User: The target is a PUA domain-containing protein from Phycisphaerae, possibly just one domain of it.

Target sequence: MSEHLTSRKCWIAHTLRSRGKLIIDDGARIALCEHGKSLLPSGITAVDGTFRKGDTVAVLDRQGREIARGMTNYSAAQVLKIKGLKSTQIAKALGESPYDEVIHRNNMTLR

Starting 78-residue minibinder: SNEVELSDEEIEIAKKVLLKKYGNEKFSDEFVELFKKDAKYFDKFLEIALKFLENENDDDLKFKLRMILFKVADKYDN

Where is the site?

Advisor: It spans a helical stretch with target R8, K9, W11 and I12, strand residues G54, D55 and M71, and loop residues including L16, R52 and N107. The binder faces it with helices 3 and 4. All structures and outcomes here are computed predictions, with no assay behind them.

User: What do binder mutations L50->M and R66->K do?

Advisor: Predicted binding is improved, and this mutant becomes the parent sequence. M50 keeps leucine's contacts with target W11, T15 and L16 and adds I12, perhaps through its longer reach. K66 retains arginine's hydrogen bond to the target G54 backbone and gains M71, but lacks the D55 salt bridge. Binder L53 also loses target L16, and binder D77 its salt bridge to R8. Neither mutation can be credited alone.

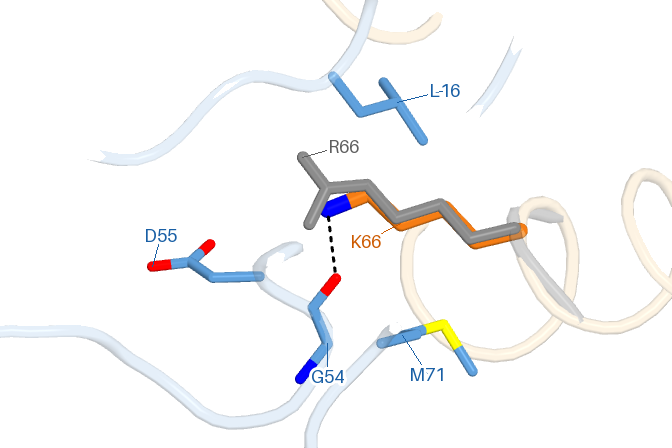
R66->K, with the old side chain gray, the new one orange, and target L16, G54, D55 and M71 blue. These views use one predicted model apiece and draw its polar contacts as dashes; some don't hold up in repeat predictions, and the text doesn't count them.

User: What about L69->I with F70->T?

Advisor: Predicted affinity decreases sharply, and no reliable bound structure emerges. L69 only grazes target I12, whereas F70 rests against I12, M71 and N107, so replacing that ring with a small polar side chain is the likelier cause.

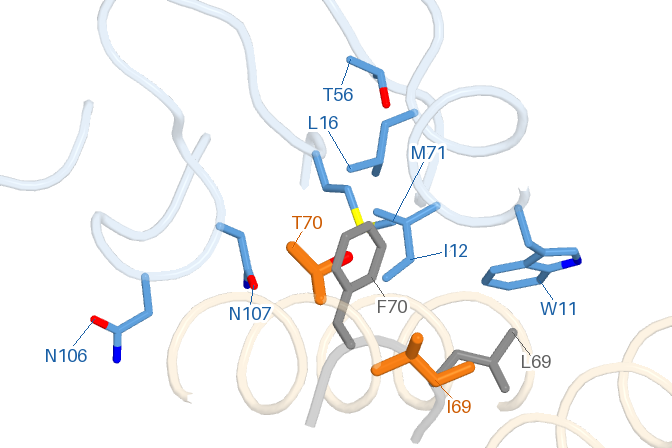
F70->T and L69->I near target I12, M71 and N107.

User: And I13->V, F27->K and F70->Y?

Advisor: The predicted effect is positive, and all three enter the parent sequence. Y70 preserves the ring's contacts, adds target K9 and hydrogen-bonds to T56, as its hydroxyl allows. Binder positions 13 and 27 make no consistent target contact, so tyrosine is the plausible contributor, though it is not isolated.

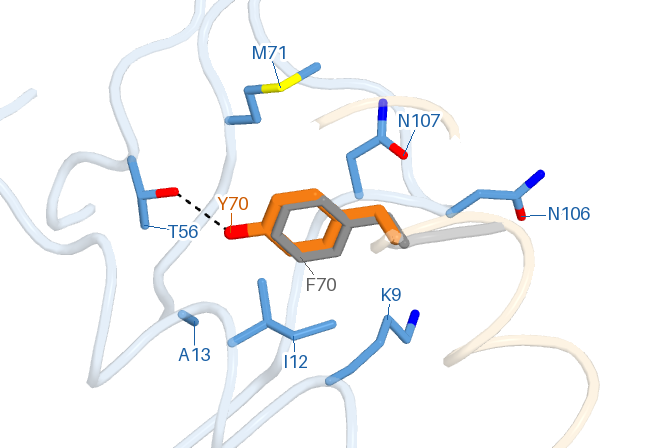
F70->Y among target K9, I12, T56, M71 and N107.

User: How do L69->Y, Y70->Q and D74->L fare?

Advisor: This mutant scores far below the parent sequence, and its placement is uncertain. It removes both the ring at 70 and D74's salt bridge to target K9, while adding bulk at 69. Any of these could matter.

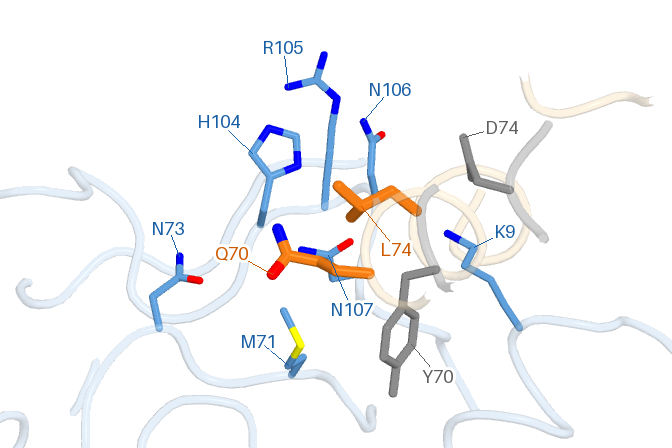
Y70->Q and D74->L overlaid on the parent pose, near target K9, M71 and N107.

User: What happens with L46->F, D59->F and K66->E?

Advisor: Predicted binding is greatly reduced, with no dependable pose. In the current parent sequence K66 does pair with target D55, which glutamate would probably repel. F59 cannot keep the salt bridge to target R52, and F46 may crowd W11 and I12.

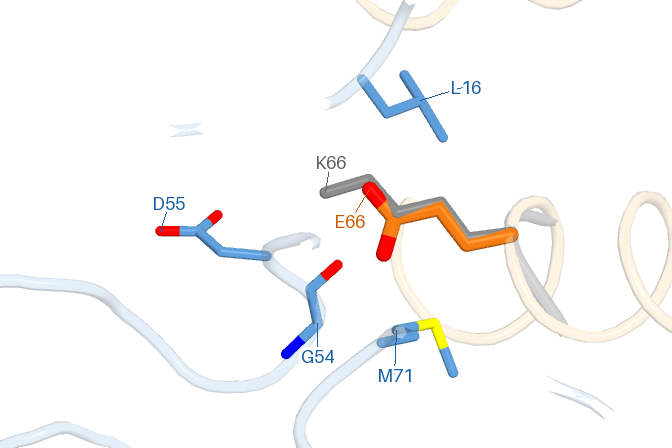
K66->E overlaid on the parent pose, beside target L16, G54, D55 and M71.

User: What of A39->Q, D43->K and F63->H?

Advisor: They are predicted to impair binding severely, leaving the complex ill defined. A39 hardly reaches target R8, but D43 forms a salt bridge with it, so lysine could turn attraction into repulsion. Histidine also offers a smaller, more polar ring where F63 meets target K53, G54, M71 and Y99.

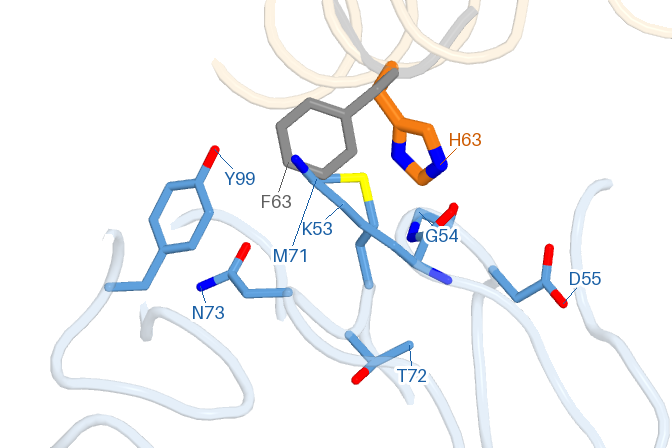
F63->H overlaid on the parent pose, against target K53, G54, M71 and Y99.

User: How about D59->F with D77->Y?

Advisor: The predicted effect is strongly negative, and the binder finds no convincing position. D59 pairs with target R52, while D77 sits by S7 and hydrogen-bonds to the backbone of R8 and K9. Bulky rings probably cannot take over these carboxylates' roles.

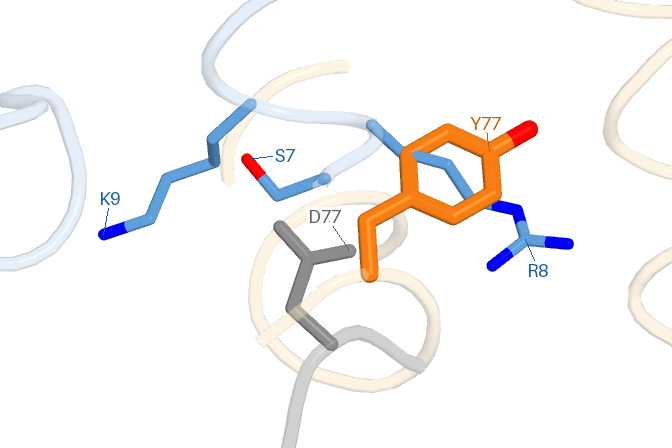
D77->Y overlaid on the parent pose, by target S7, R8 and K9.

User: And Y70->P with D77->A?

Advisor: Predicted affinity falls steeply, without a trustworthy pose. Proline removes the ring lying against target I12 and M71 and may distort binder helix 4. Alanine lacks a side chain able to hydrogen-bond to the target backbone.

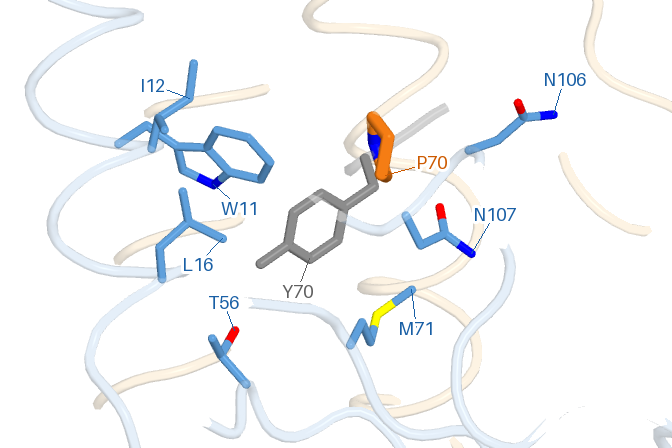
Y70->P near target I12, T56, M71 and N107.

User: What do F63->M and Y70->V give?

Advisor: The mutant scores far below the parent sequence and cannot be placed reliably. Both aromatic rings touching target M71 are replaced by hydrophobic side chains, suggesting that size and shape matter at one or both positions.

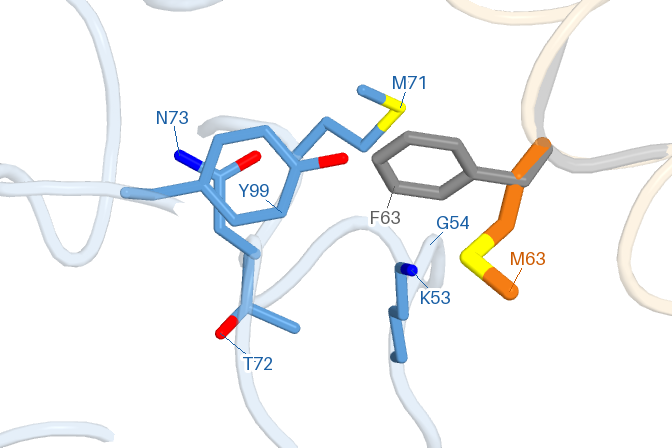
F63->M overlaid on the parent pose, near target K53, G54, M71 and Y99.

User: What about F63->W, K66->T and D77->Y?

Advisor: Predicted binding is much reduced, and the arrangement is unresolved. Tryptophan may not fit F63's space, threonine is probably too short for K66's bond to target G54, and tyrosine again displaces the carboxylate beside the target R8 and K9 backbone.

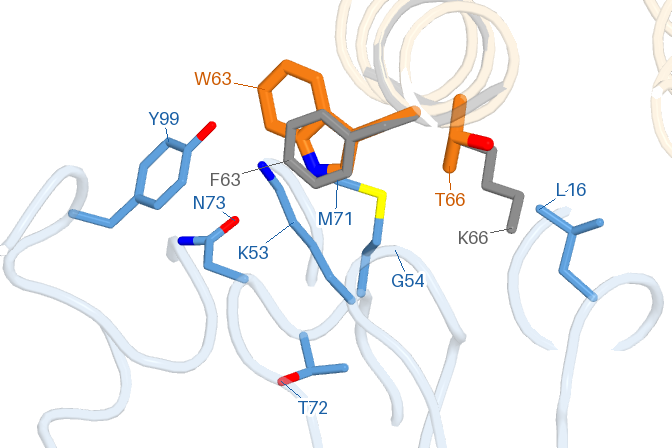
F63->W and K66->T overlaid on the parent pose, near target L16, G54, M71 and Y99.

User: What does D74->E do alone?

Advisor: Predicted affinity decreases, so D74 stays. Glutamate keeps the contact and salt bridge with target K9, but binder Y70 loses its hydrogen bond to T56. The extra length may shift the local fit, though the contacts do not establish the cause.

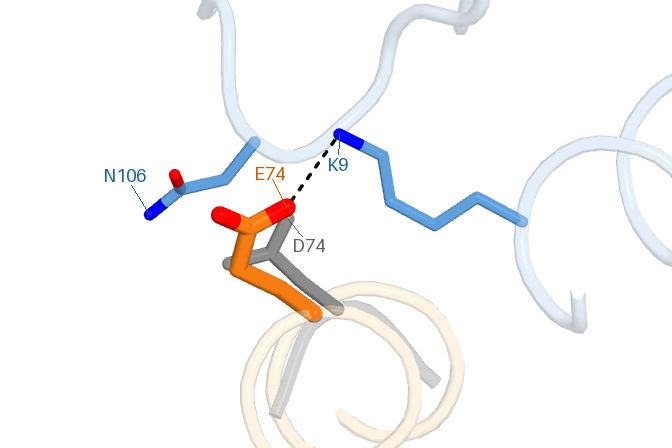
D74->E beside target K9 and N106.

User: And D59->E with A73->L?

Advisor: The pair is predicted to weaken binding greatly, and no clear pose results. Glutamate preserves the charge facing target R52. A73 lies against target R8 and K9, where leucine may simply lack room.

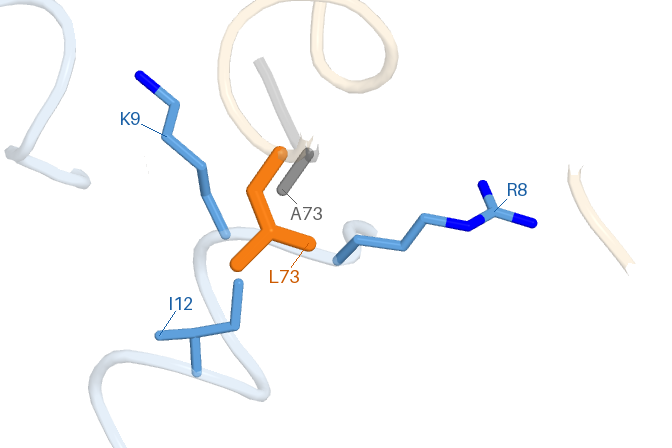
A73->L overlaid on the parent pose, against target R8, K9 and I12.

User: How do D43->W, K66->I and Y70->N compare?

Advisor: They score far below the parent sequence, with the docking left uncertain. The mutations remove the acid facing target R8, the amine facing G54 and D55, and the ring against I12 and M71. Their effects cannot be separated.

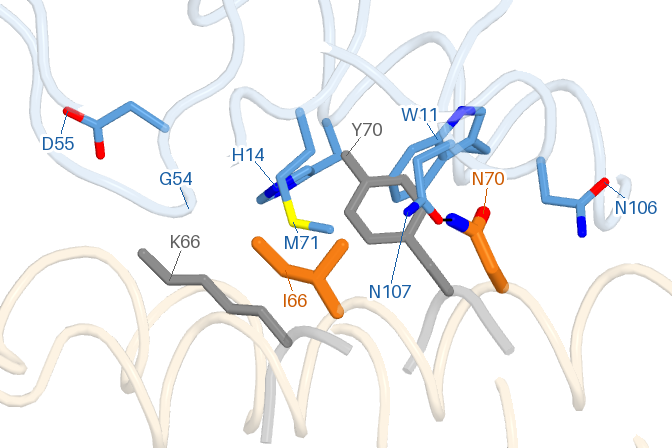
Y70->N and K66->I near target G54, D55, M71 and N107.

User: What about A39->I, F63->L and Y70->F?

Advisor: Predicted binding is greatly reduced, although a pose is retained. I39 touches target R8, and L63 keeps phenylalanine's partners. F70 gains target A13 but loses M71 and the T56 hydrogen bond. Binder D60 pairs with target K53, while binder K62 approaches the like-charged R52. Leucine may fill its space less well, but these contacts hardly explain so large a drop.

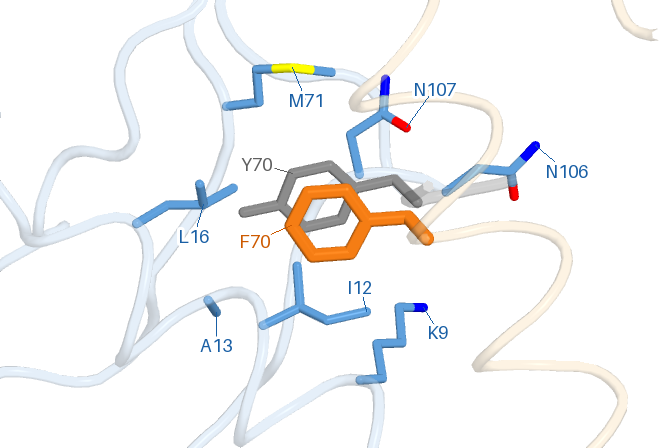
Y70->F among target K9, I12, A13, M71 and N107.

User: What does M67->K do?

Advisor: Predicted affinity increases, and K67 joins the parent sequence. Like methionine, lysine lies against target M71, presumably using its hydrocarbon stem. Yet binder Y70 loses M71 and its T56 hydrogen bond, and binder K62 nears target R52. The contacts leave the gain unexplained, but suggest that the T56 bond is dispensable.

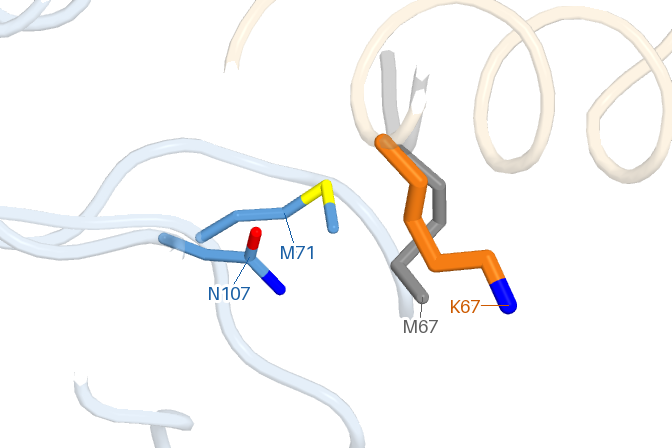
M67->K beside target M71 and N107.

User: And S28->A, D59->E and I68->T?

Advisor: Predicted binding is essentially unchanged, so the parent sequence stands. E59 maintains the salt bridge to target R52, and binder K62 is no longer close to that arginine. Binder positions 28 and 68 have no lasting target contact.

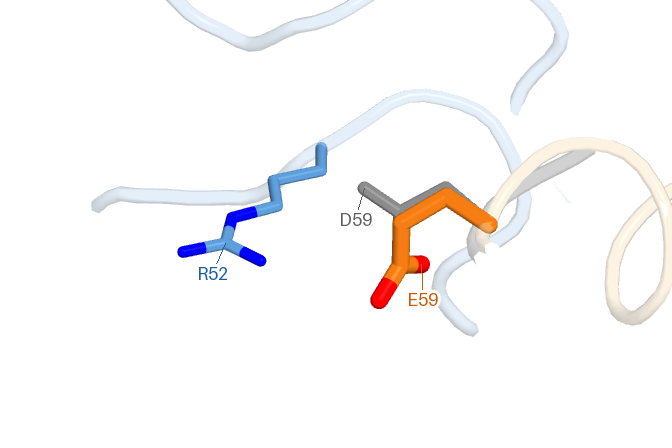
D59->E facing target R52.

User: What about N55->V with D59->E?

Advisor: The predicted effect is about neutral, and neither is kept. Binder position 55 makes no stable target contact. E59 both pairs with and lies along target R52, binder K62 again sits clear of it, and binder Y70 gains N106. Glutamate's tolerance here points to A73->L as the problem in their shared mutant.

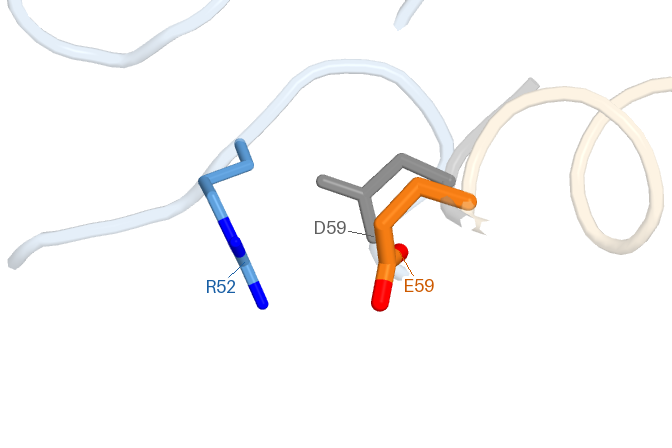
D59->E alongside target R52.

User: How do V32->I, E47->I and Y76->H fare?

Advisor: The mutant scores about level with the parent sequence, which is retained. I47 touches target W11 as glutamate does, H76 takes over tyrosine's contact with R8, and binder position 32 has no regular partner. These positions appear accommodating.

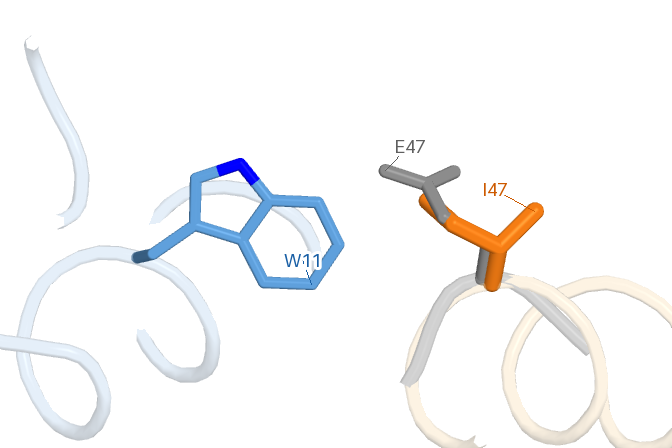
E47->I against target W11.

User: And D43->W with L46->I?

Advisor: Predicted affinity drops sharply, and no credible pose remains. Tryptophan forfeits the salt bridge to target R8, while isoleucine, branched nearer the backbone, may fit W11 and I12 less well than leucine.

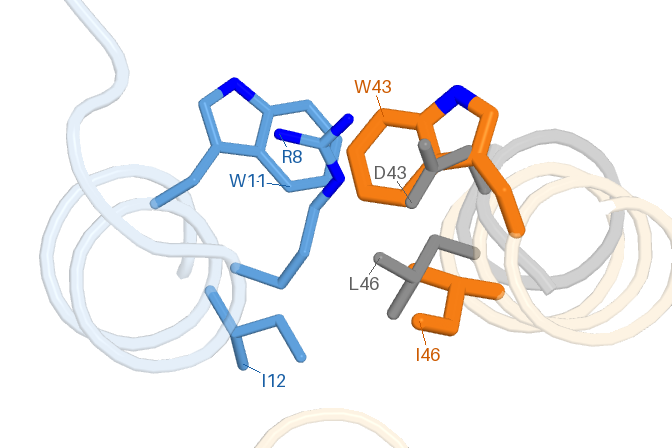
L46->I and D43->W near target R8, W11 and I12.

User: Which design is best overall?

Advisor: The one carrying I13->V, F27->K, L50->M, R66->K, M67->K and F70->Y. Its predicted binding is far better than the starting design's, and its interface is modelled with confidence.

Final sequence: SNEVELSDEEIEVAKKVLLKKYGNEKKSDEFVELFKKDAKYFDKFLEIAMKFLENENDDDLKFKLKKILYKVADKYDN

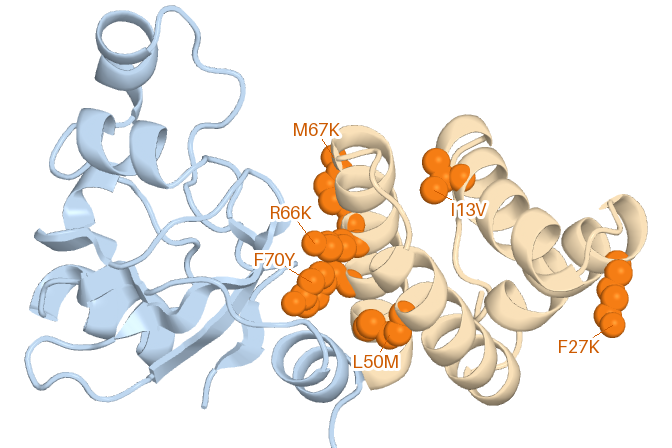
The final complex, with the target pale blue, the binder pale orange and side chains that differ from the start as orange spheres.

User: What does this target want from a binder?

Advisor: The predictions favor a hydrophobic center with aromatic rings: binder F63 against target K53, G54, M71 and Y99, and Y70 against K9, I12 and N107. Binder L46 and M50 cover target W11 and I12. Long, positive side chains suit binder 66, which hydrogen-bonds to the target G54 backbone, and 67, beside M71.

Around this center, they favor acids facing the target's positive residues: binder D43 for R8, aspartate or glutamate at 59 for R52, aspartate over glutamate at 74 for K9, and D77 for S7 and the R8 and K9 backbone. Binder 73 seems best kept small.

The changes to avoid appear to be removing either ring, reversing the charge at binder 43 or 66, replacing the acids with hydrophobic residues, and adding bulk at 73. Most of these preferences are inferred from combined mutations, so they are less certain for any single position.